# Side-chain changes in a minibinder against a bdelloid TLDc domain

The binder covers a largely hydrophobic surface on a TLDc domain-containing protein from Bdelloidea, formed mostly by β-strands and an adjoining loop. The 94-residue minibinder pairs its first strand with the target's N-terminal strand and lays helices 2 and 4 across this surface. All structures and binding outcomes here are computed predictions, not experimental measurements.

Target sequence: MWRLIYKATRDGFSSTDFYRCCDRKGATLTVIQSSSGHLFGGYTSINWESHENWKWSVDTSAFLFTLINPYKILPTKYQINAEGRNAIGCKTTMGPTFGLRDICIYSDSNQNARSNIMFPSDYIDSTGKGRLTFTGSHYFKTVEIEVYALKQK

Starting binder sequence: DDFTINGNLEDPPSELIASAKKIVEESDDKDTLYFVLLMMSIHLFVKPISKKGMKKINKILDSISKKNKKYGSKDISTLIKNLRAKKPVEGRDD

A model of the two together, with the target as the first chain:
């Protein structure tokens, strides 16, 4: 059973707000809406966990996805590399991060355009638009971030 | 909010489809319809789906589309359009 555990417009856009709600909640889906209205995100089966310094974790089940994008790409998932290296990155001062920089959400991402895409790096690009895939630009602002956790029955 | 839906990504989509159908039958709230569409969209593009499963999904999408008429949500309309474009896998049950 999937449950909404974090909604940035409800809970706040800061990295502190993200970790307060999402720390150690098991498997999660992260859904991001950019200011251009595009919908994308990532899945991980391992915990988000705040750290003072960057820590990247292994997860061979991780993937990114697009639901609404500027290129008429139908909803598609992008698998992580075979070793599952750098599936997510955790740092207390940053929002959710997938890969080293495949998708990197900055704290207060609704107030600055520092959030950025370096996809494909750790995740495989099957549709060929590279770092423009998710929003049509390298940098973006968010208008919403939602995280859903898998609740055990 | 209290948004919940059954069906793990690892499972066949039949549990998700049944849960989505029930939620849409019991609610026409815009945020609830949007939530169901998000979860169906993610699960559908993670696992293949049969023609039979796709027919069930299209019935749910028809119901959501009808309920969205009073909201006119472009995001809901776009998600429905994108979901209907999913190509089923021949000859399999979900």
């Amino acid at each position: 059973m999937w449950r909404l555990i974090y909604k940035a417009t409800r809970d706040g856009f800061s990295s502190t707000d993200f970790y307060r709600c999402c720390d150690r909640k098991g498997a999660t889906l992260t859904v991001i809406q950019s200011s251009s209205g595009h919908l994308f995100g990532g899945y991980t089966s391992i915990n988000w966990e705040s750290h003072e310094n960057w820590k990247w974790s292994v997860d061979t089940s991780a993937f990114l996805f697009t639901l609404i994008n500027p290129y008429k790409i139908l909803p598609t998932k992008y698998q992580i590399n075979a070793e599952g290296r750098n599936a997510i990155g955790c740092k207390t001062t940053m929002g959710p991060t997938f890969g080293l920089r495949d998708i990197c959400i900055y704290s207060d991402s609704n107030q600055n355009a520092r959030s950025n895409i370096m996809f494909p790096s750790d995740y495989i690009d099957s549709t060929g638009k590279g770092r423009l895939t998710f929003t049509g630009s390298h940098y973006f602002k968010t208008v919403e971030i939602e995280v859903y956790a898998l609740k055990q029955k | 909010d209290d948004f919940t839906i059954n069906g793990n990504l690892e499972d066949p989509p039949s549990e998700l489809i049944a849960s989505a159908k029930k939620i849409v039958e019991e609610s026409d709230d815009k945020d609830t319809l949007y939530f169901v569409l998000l979860m169906m969209s993610i699960h559908l593009f993670v696992k293949p789906i049969s023609k039979k499963g796709m027919k069930k999904i299209n019935k749910i999408l028809d119901s959501i589309s009808k309920k969205n008429k009073k909201y006119g949500s472009k995001d809901i309309s776009t998600l429905i359009k994108n979901l209907r474009a999913k190509k089923p896998v021949e000859g399999r049950d979900d």

Each variant makes one change to the current lead, initially the starting design, and is compared with it.

## The hydrophobic center and its rim

I42->L alters a helix 2 residue that rests on target L29, F65 and L67. There is reason to expect that it makes binding much weaker. Leucine keeps L29 and F65 but misses L67, while binder S41 also loses L67 and binder H43 loses its hydrogen bond to target W2. Since the two side chains are the same size, shape probably matters here.

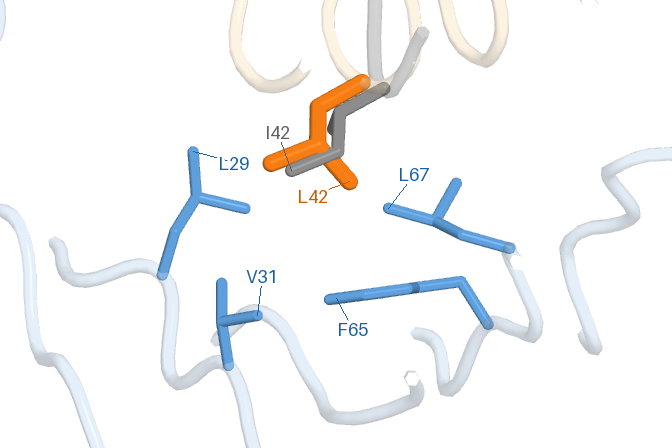
I42->L beside target L29, V31, F65 and L67, with the old side chain gray, the new one orange and target residues blue. Only one of the repeated predictions is pictured each time, with dashes for its possible hydrogen bonds; only those that persist from model to model count as bonds in the text.

F45->R puts a charge on helix 2 where phenylalanine lies against target P75. The mutation is predicted to compromise affinity severely. The variant cannot be placed reliably on the target, though the cost of burying a charge is a plausible cause.

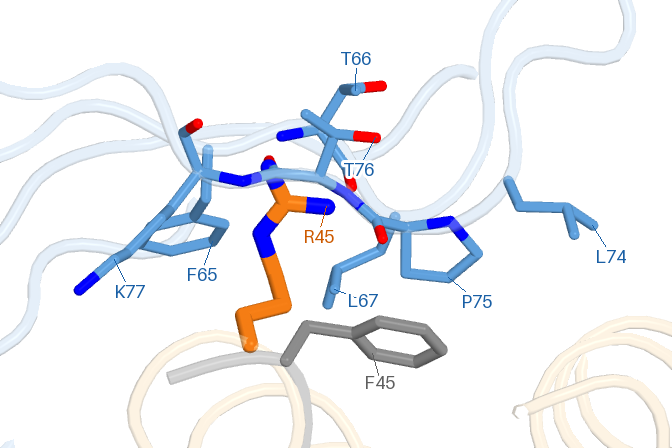
F45->R laid onto the earlier design's pose, near target F65, L67, P75 and K77.

F45->H offers the same target proline a smaller, more polar ring. Probably, this leaves the modelled binder binding far less tightly. Again no dependable pose emerges, and together with arginine, the result suggests that this site disfavors polar groups.

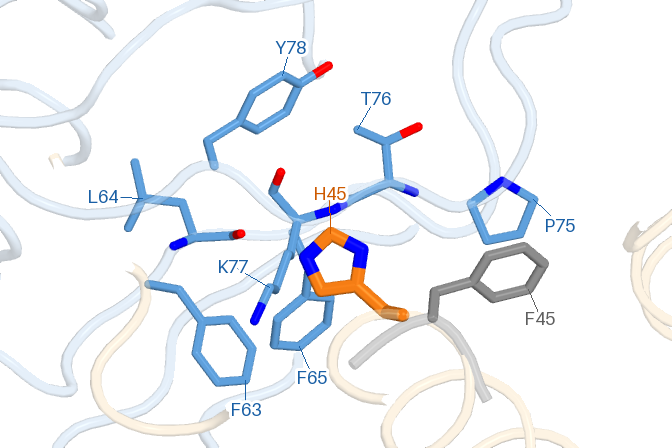
F45->H laid onto the earlier design's pose, near target F63, F65, P75 and K77.

I42->W puts a bulky ring system where isoleucine meets target L29, F65 and L67. The variant is predicted to be strongly affinity-lowering. Its contacts are uncertain, but tryptophan may be too large for a site that also discriminates against leucine's shape.

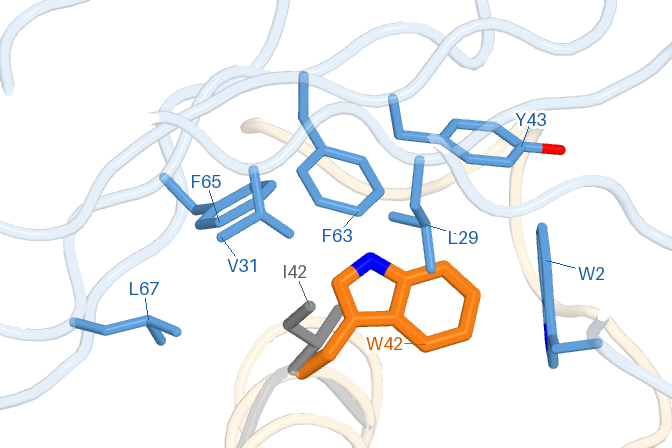
I42->W laid onto the earlier design's pose, among target W2, L29, F65 and L67.

N82->F replaces a helix 4 asparagine that hydrogen-bonds to the backbone of target L67 and touches P75. The computed outcome is a large loss of binding. Phenylalanine cannot form that bond, but without a trustworthy pose the cause remains open.

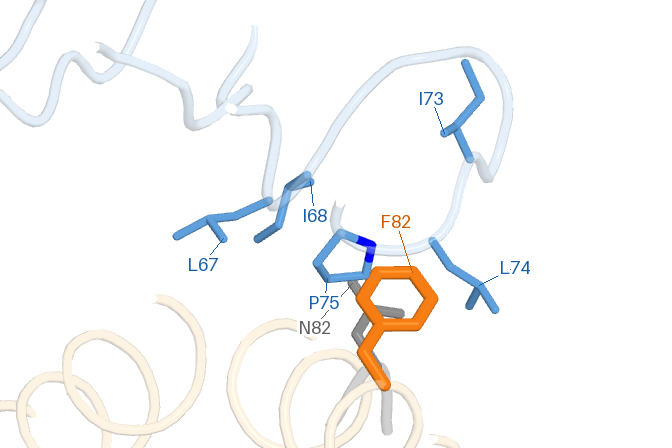
N82->F with target L67, I68, L74 and P75.

L38->F enlarges a helix 2 residue that sits against target V31. In predicted binding, the current lead has a wide advantage. The ring contacts target L39 and L67 instead of V31, binder I42 loses L67, and the hydrogen bond from binder H43 to target W2 disappears. The added bulk may unseat the helix.

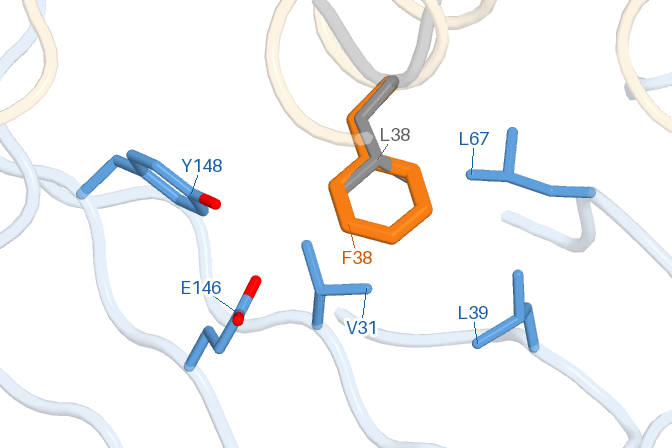
L38->F with target V31, L39 and L67.

L38->V shortens the same side chain over target V31. There is reason to expect that this makes binding stronger, and the variant becomes the current lead. Valine retains V31 and also touches target L67, although that contact comes and goes in later models. A compact residue seems to fit better than either leucine or phenylalanine.

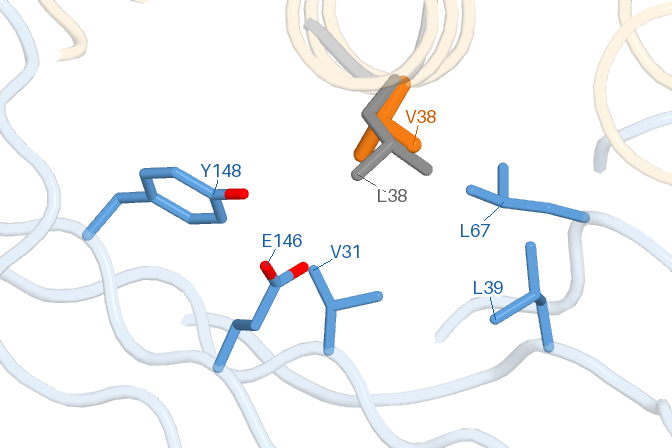
L38->V with target V31, L39 and L67.

M39->R replaces a helix 2 methionine nestled among target W2, L29 and Y148. The mutation is predicted to compromise affinity greatly. Arginine keeps only W2, and binder I42, H43 and F45 lose contact with target L67, W2 and F63, respectively. The charged group is probably ill suited to this nonpolar patch.

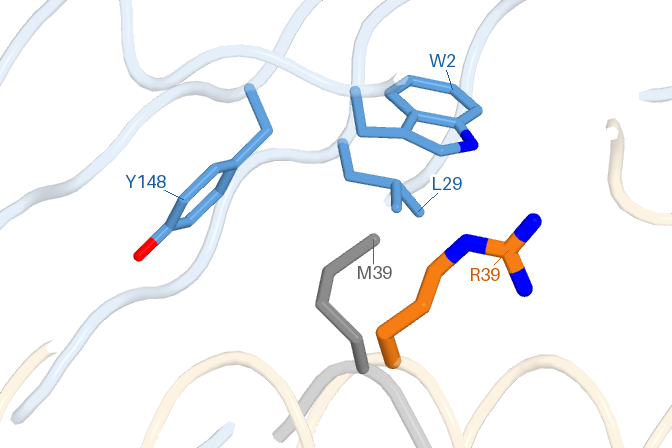
M39->R with target W2, L29 and Y148.

## The paired strand and the periphery

F3->W changes a strand residue that meets target L4 through both a backbone hydrogen bond and side-chain packing. The modelled binder probably binds less tightly as a result. The bond survives, but the packing does not. Binder L79 gains target L67, whereas binder G7 loses its hydrogen bond to target W2, and binder V38 and I42 lose target V31 and L67, respectively. The larger ring may shift both strand and helix.

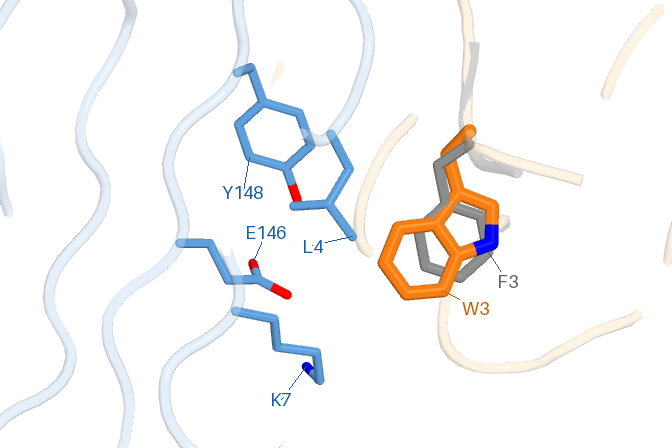
F3->W with target L4, K7, E146 and Y148.

E15->L removes a charge from helix 1, at a position with no consistent target contact. The variant is predicted to be affinity-preserving and is not carried forward. Leucine finds no steady partner either, which likely explains the result. Elsewhere, binder F45 loses some packing while binder I42, V46 and N82 gain some.

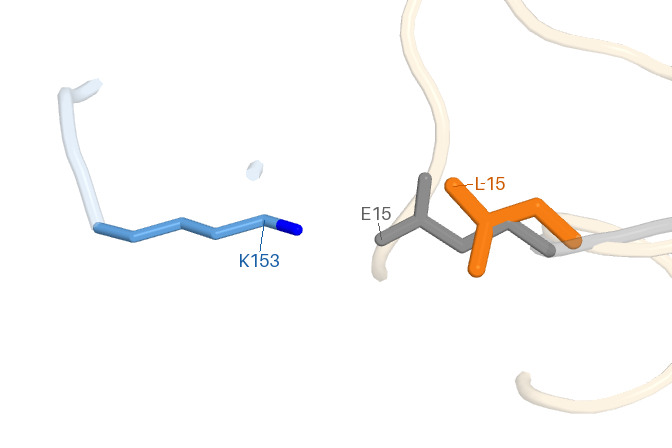
E15->L with target K153.

T78->E adds a charge on helix 4, where threonine leans on target I68. The computed outcome is no real change in binding, so the current lead stands. Glutamate also contacts I68, presumably through its methylene groups, leaving the carboxylate in water.

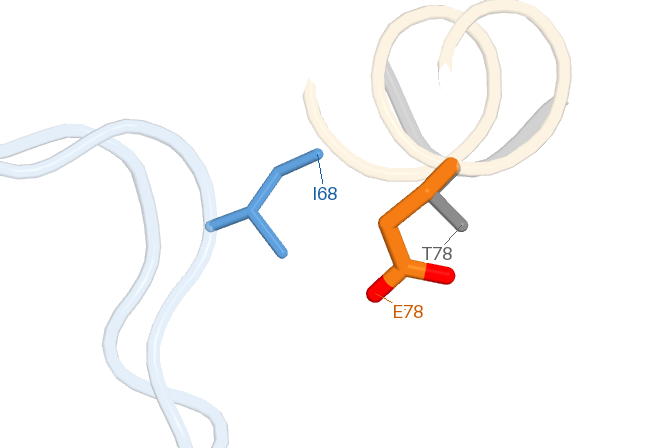
T78->E with target I68.

S41->Q lengthens a polar helix 2 residue touching target L67. In predicted binding, the variant ties with the current lead, and serine stays. Glutamine reaches target P75 as well as L67, but binder I42, H43 and F45 lose packing against target L67, W2 and F63, respectively. The gain and losses may cancel.

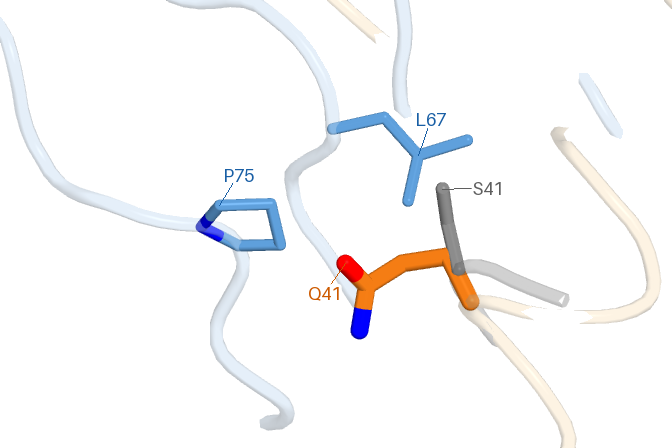
S41->Q with target L67 and P75.

N6->M alters a binder loop residue that only grazes target M1. There is reason to expect that it makes binding weaker. Methionine likewise just brushes M1. Binder F3 loses its backbone bond to target L4, binder T4 loses target R3, and target L67 trades contact with binder I42 for binder L79. Asparagine may support a loop shape that keeps the strands paired.

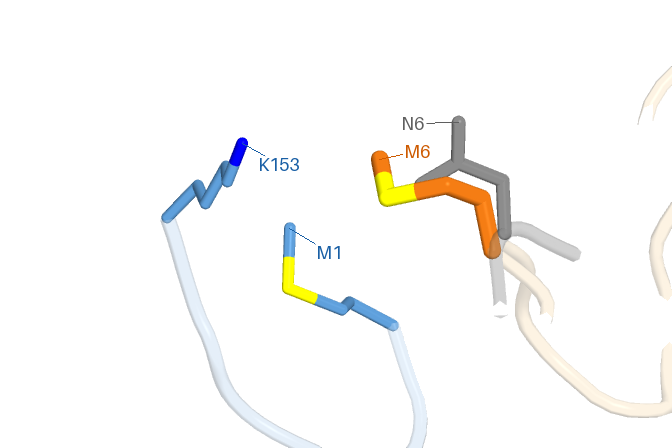
N6->M with target M1 and K153.

## The contact faces of helices 2 and 4

F45->L removes a ring that, in the current lead, contacts target F63, F65, L67, P75, T76 and K77. The mutation is predicted to boost affinity and joins V38 in the current lead. Leucine keeps F65, P75, T76 and K77 while giving up F63 and L67, so added contacts do not explain the gain. It may fit more easily while preserving the nonpolar character that arginine and histidine lack.

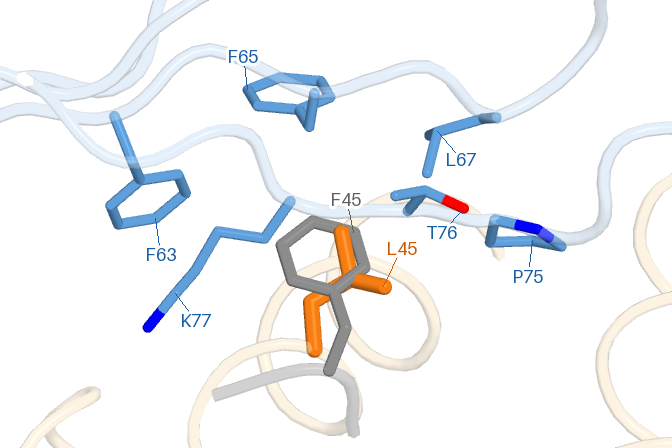
F45->L with target F63, F65, L67, P75, T76 and K77.

L79->F enlarges a helix 4 residue lying on target L39 and I68. Probably, this leaves the modelled binder binding much less tightly. Phenylalanine keeps those partners and adds target L67, yet the hydrogen bond from binder D75 to target Q33 is lost. The ring may wedge helix 4 out of position despite its extra contact.

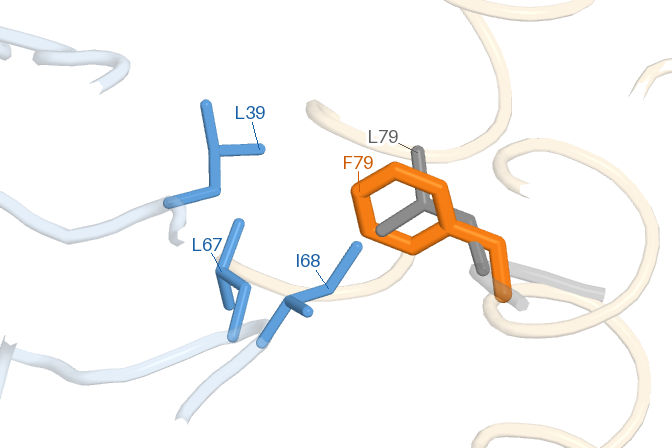
L79->F with target L39, L67 and I68.

F35->R introduces a charge on helix 2 where phenylalanine meets target Y148. The variant is predicted to be affinity-enhancing and becomes the current lead. Arginine retains Y148, adds target L4 and forms a salt bridge with target E146, while binder F3 also reaches Y148. A side chain that combines packing with a polar interaction apparently suits this edge, despite the nearby positive charge of target K7.

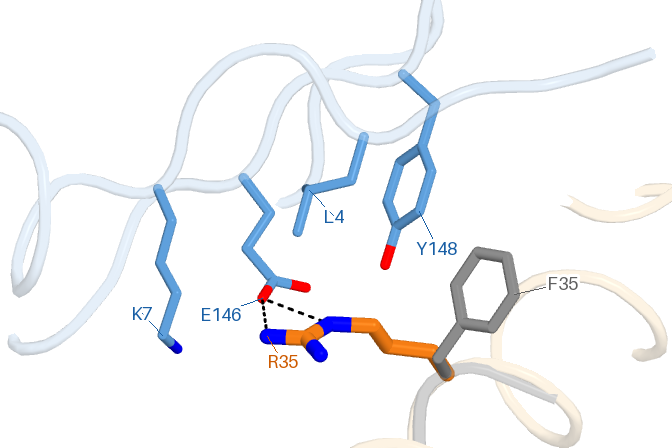
F35->R with target L4, K7, E146 and Y148.

N82->Y replaces the asparagine that bonds to the backbone of target L67 and rests on P75. The computed outcome is no real change in binding, and asparagine is kept. Tyrosine gives up the bond but covers target L74 and P75. Binder A85 loses L74, while binder F3, V38 and D75 gain packing, which may compensate. The contrast with phenylalanine could reflect either tyrosine's hydroxyl or the changes adopted since that variant.

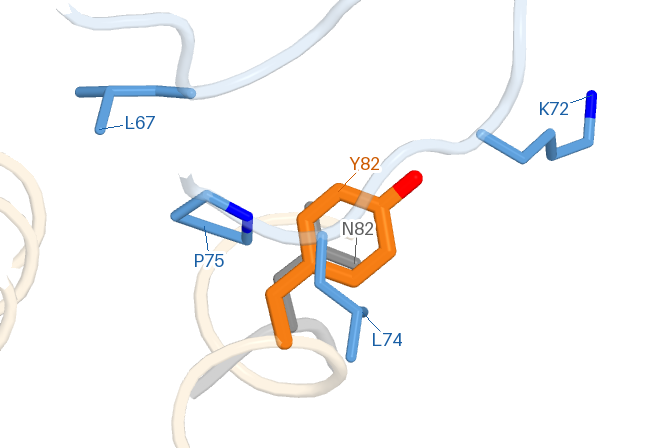
N82->Y with target L67, K72, L74 and P75.

R35->H replaces the arginine that lies on target L4 and Y148 and pairs with E146 near K7. Predicted binding is a tie with the current lead, which keeps arginine. Histidine preserves the packing, exchanges the salt bridge for a hydrogen bond to Y148 and avoids the like-charge pairing with K7. Binder D2 also gains a salt bridge with target R10. The bridge to E146 therefore appears replaceable.

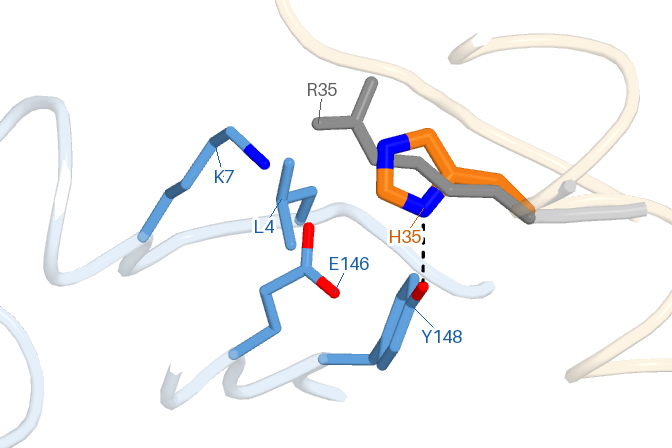
R35->H with target L4, K7, E146 and Y148.

## The whole interface

The best design in the series combines L38->V, F45->L and F35->R. It is predicted to bind far better than the starting design, and its interface is modelled with confidence.

Final binder sequence: DDFTINGNLEDPPSELIASAKKIVEESDDKDTLYRVLVMMSIHLLVKPISKKGMKKINKILDSISKKNKKYGSKDISTLIKNLRAKKPVEGRDD

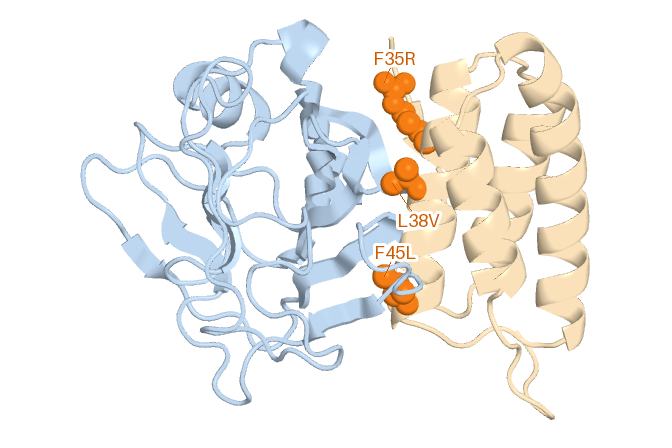
The final complex, with the target pale blue, the binder pale orange and the side chains that differ from the start as orange spheres.

The predictions favor a closely fitted, nonpolar face on binder helix 2: compact valine at 38, methionine at 39, isoleucine at 42 and leucine at 45, covering the target from W2 and L29 across to F65 and P75. At binder position 35, they favor arginine or histidine, which can both pack and make polar contacts near target E146 and Y148.

Around this center, the favored design keeps backbone bonds from binder F3, I5 and G7 to the target's N-terminal strand, with N6 in the adjoining binder loop. It also keeps hydrogen bonds from binder H43 and D75 to target W2 and Q33, and leucine at binder position 79. Binder positions 15, 41 and 78 tolerate the changes tried, and 82 accepts asparagine or tyrosine.

The predictions argue against larger aromatic side chains at binder positions 3, 38, 42 and 79, arginine at 39 or 45, and histidine at 45. They also disfavor leucine at 42, methionine at 6 and, at least in the starting design, phenylalanine at 82. Across this surface, they favor side chains that fit without disturbing their neighbors over those that simply add bulk.